# Reading a nanobody interface, mutation by mutation

The surface we are looking at joins one face of a helix, near the start of the target chain, to a strand and a short tail near its end. It mixes charged side chains with a hydrophobic patch. The target is a bacterial restriction endonuclease type IV Mrr domain-containing protein, and our binder is a nanobody.

Here is the target: MRSSQEIKLHDTIIATLKNLYTNRGAVSVATINDKIPPAFDGVGVDLIIKSQFKMIFKVETESTVTEGSAIHWKQISEKAGLFYLLVPEPLKTEASAIIKQLAIPKIIVSTYRIVDNKLRFGNLP

And here is the starting nanobody: EVQLVESGGGLVQPGGSLRLSCAASGFTFSNHWMSWVRQAPGKGLEWVADIFADGSATYYVDSVKGRFTISRDNAKKSLYLQMNSLRAEDTAVYYCARWVFDEGLYELSMHRGQGTLVTVSS

Modelled complex:
Amino acid sequence: MRSSQEIKLHDTIIATLKNLYTNRGAVSVATINDKIPPAFDGVGVDLIIKSQFKMIFKVETESTVTEGSAIHWKQISEKAGLFYLLVPEPLKTEASAIIKQLAIPKIIVSTYRIVDNKLRFGNLP
Amino acid sequence: EVQLVESGGGLVQPGGSLRLSCAASGFTFSNHWMSWVRQAPGKGLEWVADIFADGSATYYVDSVKGRFTISRDNAKKSLYLQMNSLRAEDTAVYYCARWVFDEGLYELSMHRGQGTLVTVSS
């Protein structure tokens, strides 16, 4: 279960991605924080970004990089065209191990970390 | 030129209330989520509250939940913080902040105003 700090970080990342892709001209950006949260194949997701391509994002935090969460990663990845999983950079190795263990196909791992009060991303589209 | 100008700080007794304001200019205010952050004497910067660009969601640090309310008026390009039930530990310089994404570095950083001092003291 996410702490209050994790919830704030999770939602900050979502707001950042929404602003980024809106500014790049996305047709729509639906987020988990909308009145009607987006879902994919019955699974809740953090963002669905519609532009030239439909991109699906799931943002994990320290407490949610787990095999339990990965069941949903697998459900999404099996049907999504472009699925990005954002994880804390220090947990990238753990996330990759879970992905391999569950044989999750076509998942793209992106990262984030906080450095000197800045939020830095890796491997974003 | 981007400017964030905070106002409304002052001296207040414990249990009192203050309303902070932030006037924004030089950018499209309605496109940016905004924050209040604070710095207590001798301490680092602490995020206090966040609000989405359209005002649809708000978030608070645990120590202020139920006491502080962040709001915005996009037509007036203004951000507000209503602070109720103030405590001595709320004493700090409060800053209005916007978040800027550097696409070259893929990095989100904070830009803030000069701040407004809130002192909660008997």

Numbering runs sequentially along each chain, without any antibody scheme. Every structure and outcome here is a prediction, with no experimental measurement behind it.

At the start, the binder's CDR1 and CDR2 loops and part of its framework meet the helix, while CDR3 covers the hydrophobic patch and pairs with the strand. Each variant is made from, and compared with, the best design so far, which we call the incumbent.

## 1. Positions 103 and 104

We begin with alanine in place of Glu103 and arginine in place of Gly104, both in CDR3. The modelled interface improves, and this variant becomes the incumbent.

Glu103 lies against target Leu20 and forms a salt bridge with target Arg24; alanine only grazes them. Position 104 has no lasting contact before or after. Elsewhere, binder Lys65 gains a hydrogen bond to target Ser4 and binder Tyr106 settles against target Leu20, while binder Leu108 leaves target Thr16. The salt bridge appears dispensable, though we cannot credit either mutation alone.

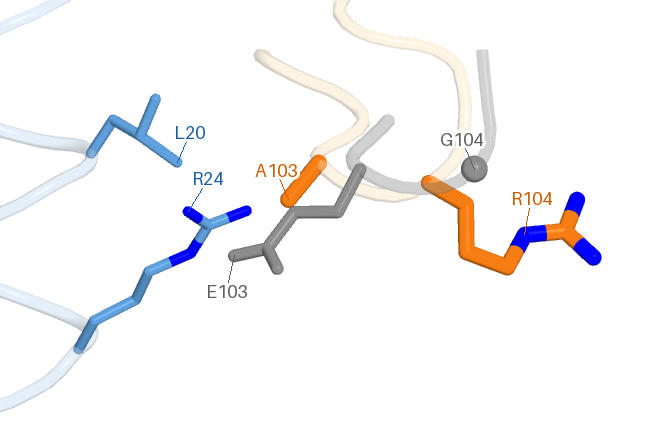
Alanine in place of Glu103 and arginine in place of Gly104, with old side chains gray, new ones orange, and target Leu20 and Arg24 blue. Only one of the repeated predictions is pictured each time, with dashes for its possible hydrogen bonds; a bond that most other predictions lack is treated as absent in the text.

## 2. Position 101

Tryptophan in place of Phe101, also in CDR3, is predicted to impair binding, so the incumbent stays.

Phenylalanine rests on target Thr16, Leu20 and Phe121. Tryptophan keeps the latter two, and binder Leu108 picks up Thr16. Binder Tyr106, meanwhile, loses its packing against target Leu20 and its hydrogen bond to the backbone of target Pro125. The larger ring may unsettle its neighbour on the shared patch.

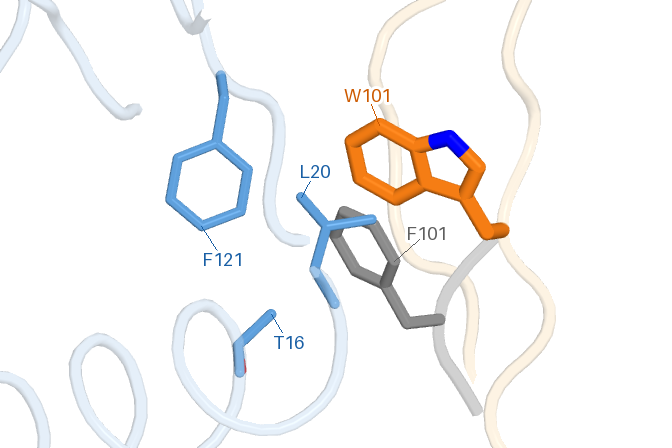
Tryptophan in place of Phe101, with target Thr16, Leu20 and Phe121.

## 3. Positions 52 and 101

Now take isoleucine in place of both Phe52, in CDR2, and Phe101. This variant comes out far behind in the prediction and is dropped.

In the incumbent, Phe52 contacts target Asn33 and Phe101 covers the hydrophobic patch. The variant cannot be placed reliably on the target, so we have no new contacts to read. Isoleucine is hydrophobic too, which suggests that shape or reach matters at one or both sites.

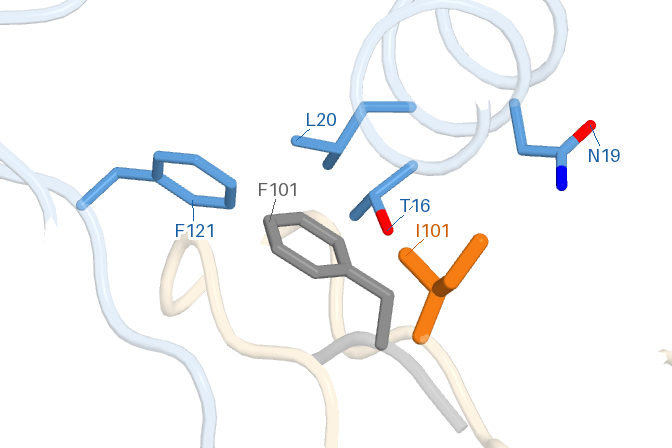
Isoleucine in place of Phe101, with target Thr16, Asn19, Leu20 and Phe121.

## 4. Positions 50 and 52

With asparagine in place of Asp50 and valine in place of Phe52, both in CDR2, predicted binding is sharply reduced. We keep neither.

Asp50 packs against target Lys8 and pairs with its positive charge, while Phe52 meets target Asn33. No trustworthy arrangement emerges for the variant. A neutral amide cannot form that salt bridge, a plausible cost, but the aromatic ring disappears at the same time.

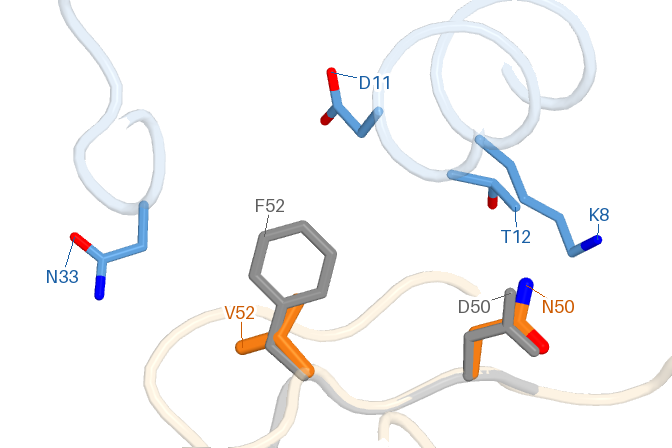
Asparagine in place of Asp50 and valine in place of Phe52, laid onto the incumbent's pose, with target Lys8, Asp11, Thr12 and Asn33.

## 5. Positions 50 and 101

Next come tryptophan in place of Asp50 and tyrosine in place of Phe101. The modelled interface deteriorates severely, and the incumbent stands.

The variant's position on the target is uncertain, leaving us to reason from chemistry. Tryptophan puts uncharged bulk where target Lys8 had an acidic partner, and tyrosine brings a polar hydroxyl toward target Leu20 and Phe121. Either could be responsible.

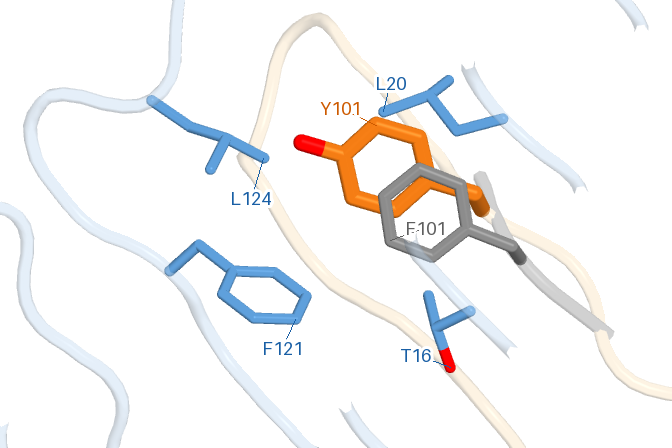
Tyrosine in place of Phe101, with target Thr16, Leu20, Phe121 and Leu124.

## 6. Positions 31 and 59

Consider threonine in place of Asn31, in CDR1, and lysine in place of Tyr59, in CDR2. The pair comes out behind in the prediction and is set aside.

Neither residue at 31 holds a contact. Tyr59 lies against target Lys8 and Asp11 and hydrogen-bonds to the latter; lysine offers only a salt bridge to Asp11. The backbone of binder Trp47 gains a hydrogen bond to target Gln5, but binder Lys65 loses target Ser4, and binder Tyr106 loses its packing on target Phe121 and its bond to Pro125. A complementary charge may be a poor exchange for the ring's packing.

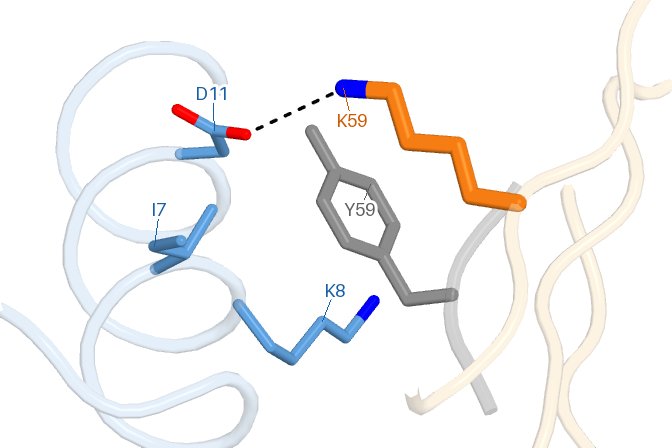
Lysine in place of Tyr59, with target Ile7, Lys8 and Asp11.

## 7. Positions 56 and 107

Here we have phenylalanine in place of Ser56, in CDR2, and aspartate in place of Glu107, in CDR3. Predicted binding is greatly reduced, and neither goes forward.

Serine brushes target Asn33, whereas phenylalanine finds no stable partner. Glu107 forms salt bridges with target Lys118 and Arg120; the shorter aspartate touches both but bridges only Arg120. Elsewhere, binder Phe52 and Leu108 gain packing on the helix and Tyr106 loses some. Reach may matter, but these modest shifts do not explain so large a setback.

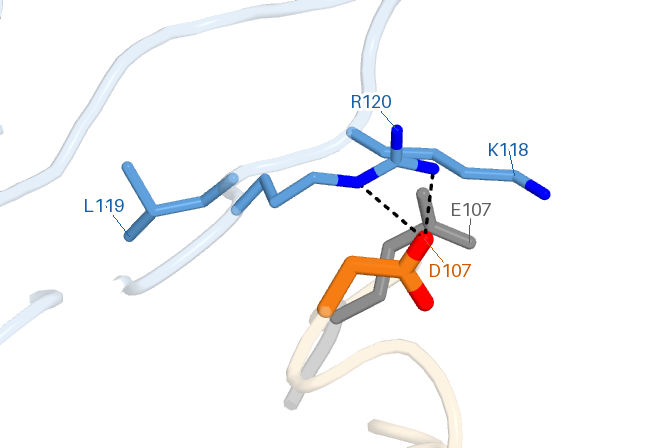
Aspartate in place of Glu107, with target Lys118, Leu119 and Arg120.

## 8. Positions 33 and 56

This variant has asparagine in place of Trp33, in CDR1, and glycine in place of Ser56. It comes out ahead in the prediction and takes over as the incumbent.

Tryptophan rests on target Thr12, while the new asparagine only skims target Ala15. Glycine gives up serine's faint contact with the target's own Asn33. Nearby, binder Asp54 gains a salt bridge to target Lys18. Less bulk or more backbone freedom may let the loops settle differently, but we cannot separate the two.

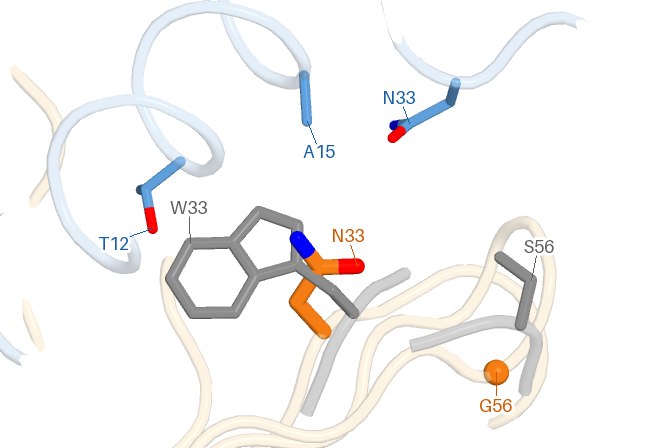
Asparagine in place of Trp33 and glycine in place of Ser56, with target Thr12, Ala15 and Asn33.

## 9. Position 108

Tyrosine in place of Leu108, in CDR3, is predicted to impair binding severely. Leucine stays.

Leu108 packs against target Leu119, and their backbones share a hydrogen bond. With tyrosine, the model finds no convincing way to seat the binder. Perhaps the long ring cannot fit while the backbones remain paired.

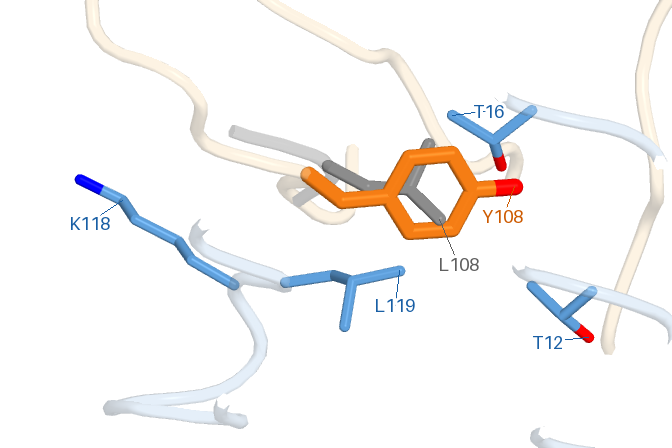
Tyrosine in place of Leu108, with target Thr12, Thr16, Lys118 and Leu119.

## 10. Positions 106 and 108

What about tryptophan in place of Tyr106, with isoleucine in place of Leu108? The modelled interface deteriorates, so we retain the incumbent.

Tryptophan preserves the packing on target Leu20, Phe121 and Leu124 and the backbone bond to Phe121, but loses tyrosine's packing and hydrogen bond with target Arg24. Isoleucine holds on to target Leu119 and adds Thr16 and Phe121. The missing tyrosine hydroxyl is a reasonable suspect, although isoleucine's different branching could also contribute.

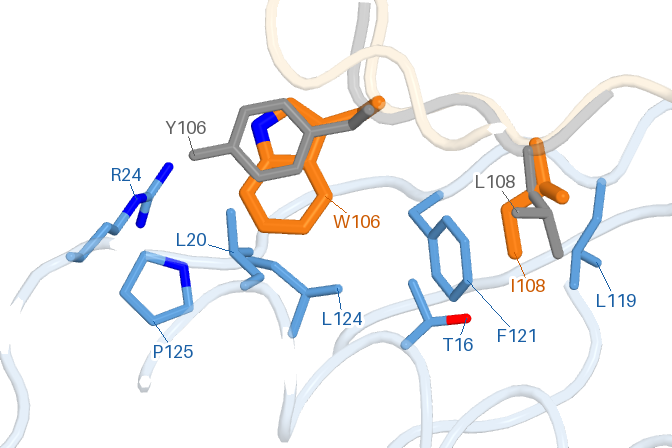
Tryptophan in place of Tyr106 and isoleucine in place of Leu108, with target residues including Leu20, Arg24, Leu119 and Phe121.

## 11. Position 108

With valine in place of Leu108 as the sole mutation, predicted binding is reduced, and the incumbent remains.

Valine keeps both the backbone hydrogen bond and the packing with target Leu119, so the contacts do not explain the difference. The shorter side chain may simply fill the space less well.

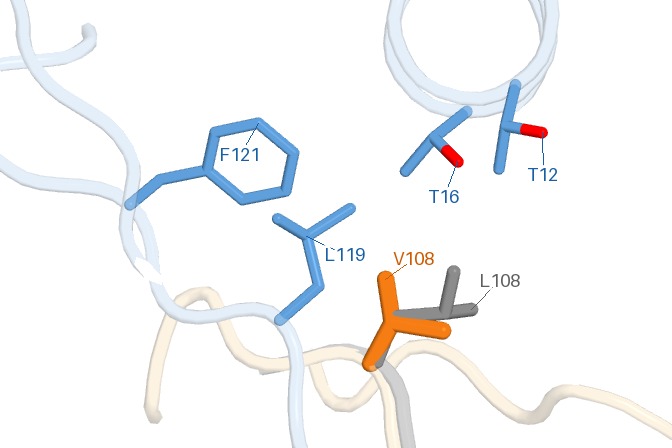
Valine in place of Leu108, with target Thr12, Thr16, Leu119 and Phe121.

## 12. Positions 101 and 108

Now we see valine in place of Phe101 together with tryptophan in place of Leu108. The combination falls far behind in the prediction and is discarded.

The original residues cover target Thr16, Leu20, Phe121 and Leu119 between them; their replacements yield no dependable complex. Adding bulk at one site apparently fails to compensate for removing it at the other.

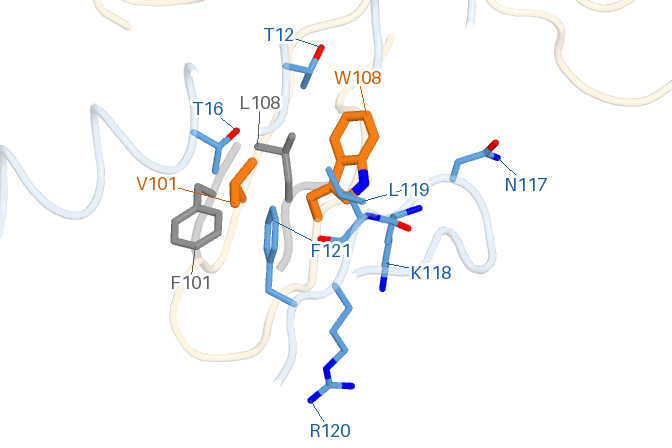
Valine in place of Phe101 and tryptophan in place of Leu108, laid onto the incumbent's pose, with target residues including Thr16, Leu119 and Phe121.

## 13. Position 107

Put glutamine in place of Glu107, and the modelled interface deteriorates sharply. Glutamate is retained.

In this incumbent, Glu107 lies against target Lys118 and Arg120, with a salt bridge to the arginine. Glutamine has nearly the same size but no charge, and the binder's placement becomes unreliable. Because this mutation comes alone, it points fairly directly to a need for negative charge here.

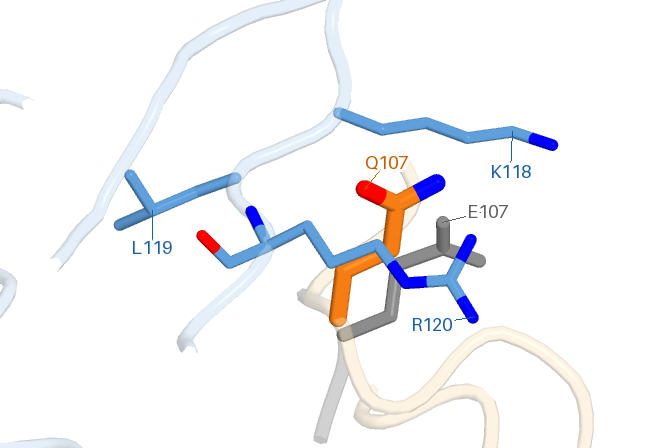
Glutamine in place of Glu107, laid onto the incumbent's pose, with target Lys118, Leu119 and Arg120.

## 14. Position 108

Tryptophan in place of Leu108 now appears on its own. Predicted binding is greatly reduced, and the incumbent holds.

Where leucine pairs with target Leu119, tryptophan gives no well-defined binding geometry. It is therefore damaging even with Phe101 intact. Taken with tyrosine, it suggests there is too little room for a large aromatic ring.

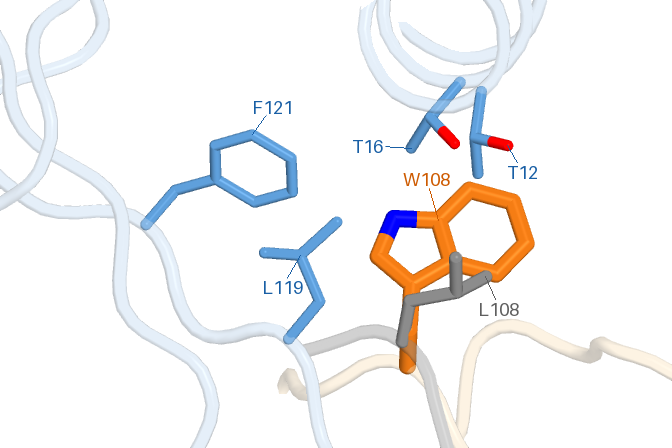
Tryptophan in place of Leu108, laid onto the incumbent's pose, with target Thr12, Thr16, Leu119 and Phe121.

## 15. Positions 52 and 101

Isoleucine in place of Phe52 and valine in place of Phe101 are together predicted to impair binding. Both phenylalanines stay.

Phe52 by now rests on target Asp11, while isoleucine makes no persistent contact. Valine touches target Thr16, Asn19 and Leu20 but misses Phe121, so it may be too short to span helix and strand. New backbone hydrogen bonds link binder Trp47 to target Gln5 and binder Met110 to target Asn117. Against that, binder Asp50 and Tyr59 lose some packing, and Asp54 loses its salt bridge.

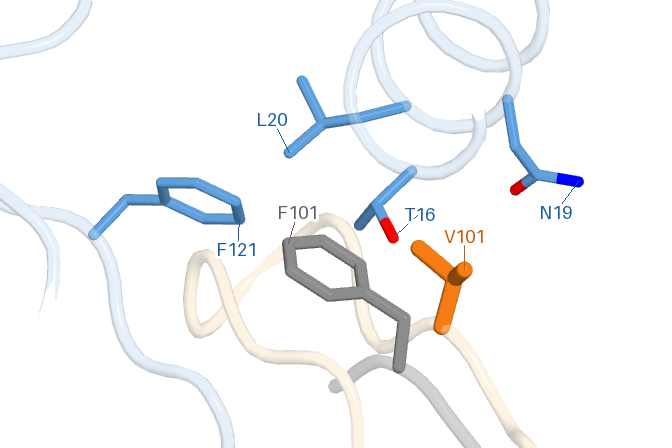
Valine in place of Phe101, with target Thr16, Asn19, Leu20 and Phe121.

## 16. Position 33

Back in the binder's CDR1, we have glutamine in place of Asn33. Predicted binding is improved, and the mutation is kept.

Asparagine only skims target Ala15, whereas glutamine packs against target Thr12 and hydrogen-bonds to it. One extra methylene probably brings the amide within reach. The gain comes even though binder Asp54 loses its salt bridge to target Lys18 and binder Ser109 leaves target Lys118.

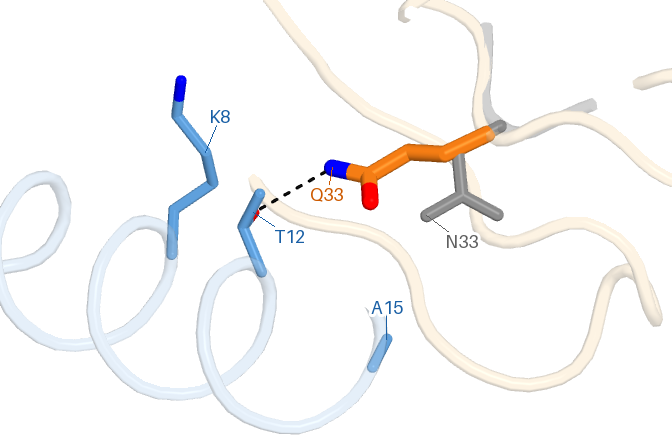
Glutamine in place of Asn33, with target Lys8, Thr12 and Ala15.

## What this target wants from a binder

The best design is variant 16, which comes out far ahead of the start in the prediction, with a confidently modelled interface. It carries glutamine in place of Trp33, glycine in place of Ser56, alanine in place of Glu103 and arginine in place of Gly104.

Here is its sequence: EVQLVESGGGLVQPGGSLRLSCAASGFTFSNHQMSWVRQAPGKGLEWVADIFADGGATYYVDSVKGRFTISRDNAKKSLYLQMNSLRAEDTAVYYCARWVFDARLYELSMHRGQGTLVTVSS

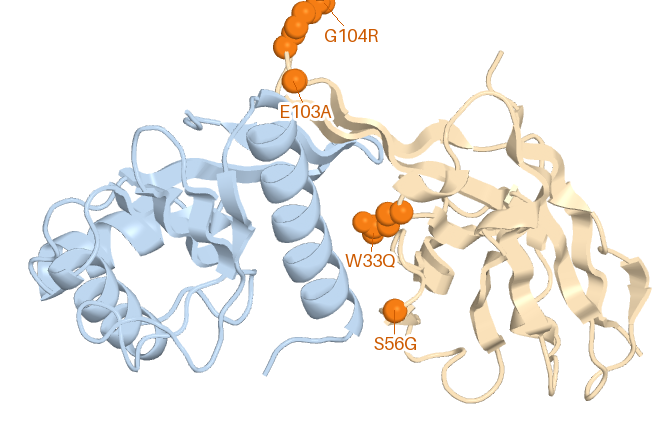
The whole final complex, with the target pale blue, the binder pale orange, and side chains that differ from the start as orange spheres.

In CDR3, the predictions favor a phenylalanine at 101 spanning target Thr16, Leu20 and Phe121, and a tyrosine at 106 that shares the patch and hydrogen-bonds to target Arg24. They favor glutamate at 107 opposite target Arg120, and leucine at 108, with the backbones of 106 and 108 bonded to the strand.

Along the helix, they favor glutamine at 33 reaching target Thr12. The best model also keeps binder Asp50 paired with target Lys8, binder Phe52 and Tyr59 around target Asp11, and framework Trp47, Asp62 and Lys65 at the helix's beginning. The evidence there is less direct, since those CDR2 residues change only in double mutants and the framework is never mutated.

The clearest things to avoid, according to the predictions, are a large ring at 108 and a neutral amide at 107, followed by valine at 108 and tryptophan at 101. Against this surface, the preferred side chains match the local charge and fit the available space closely.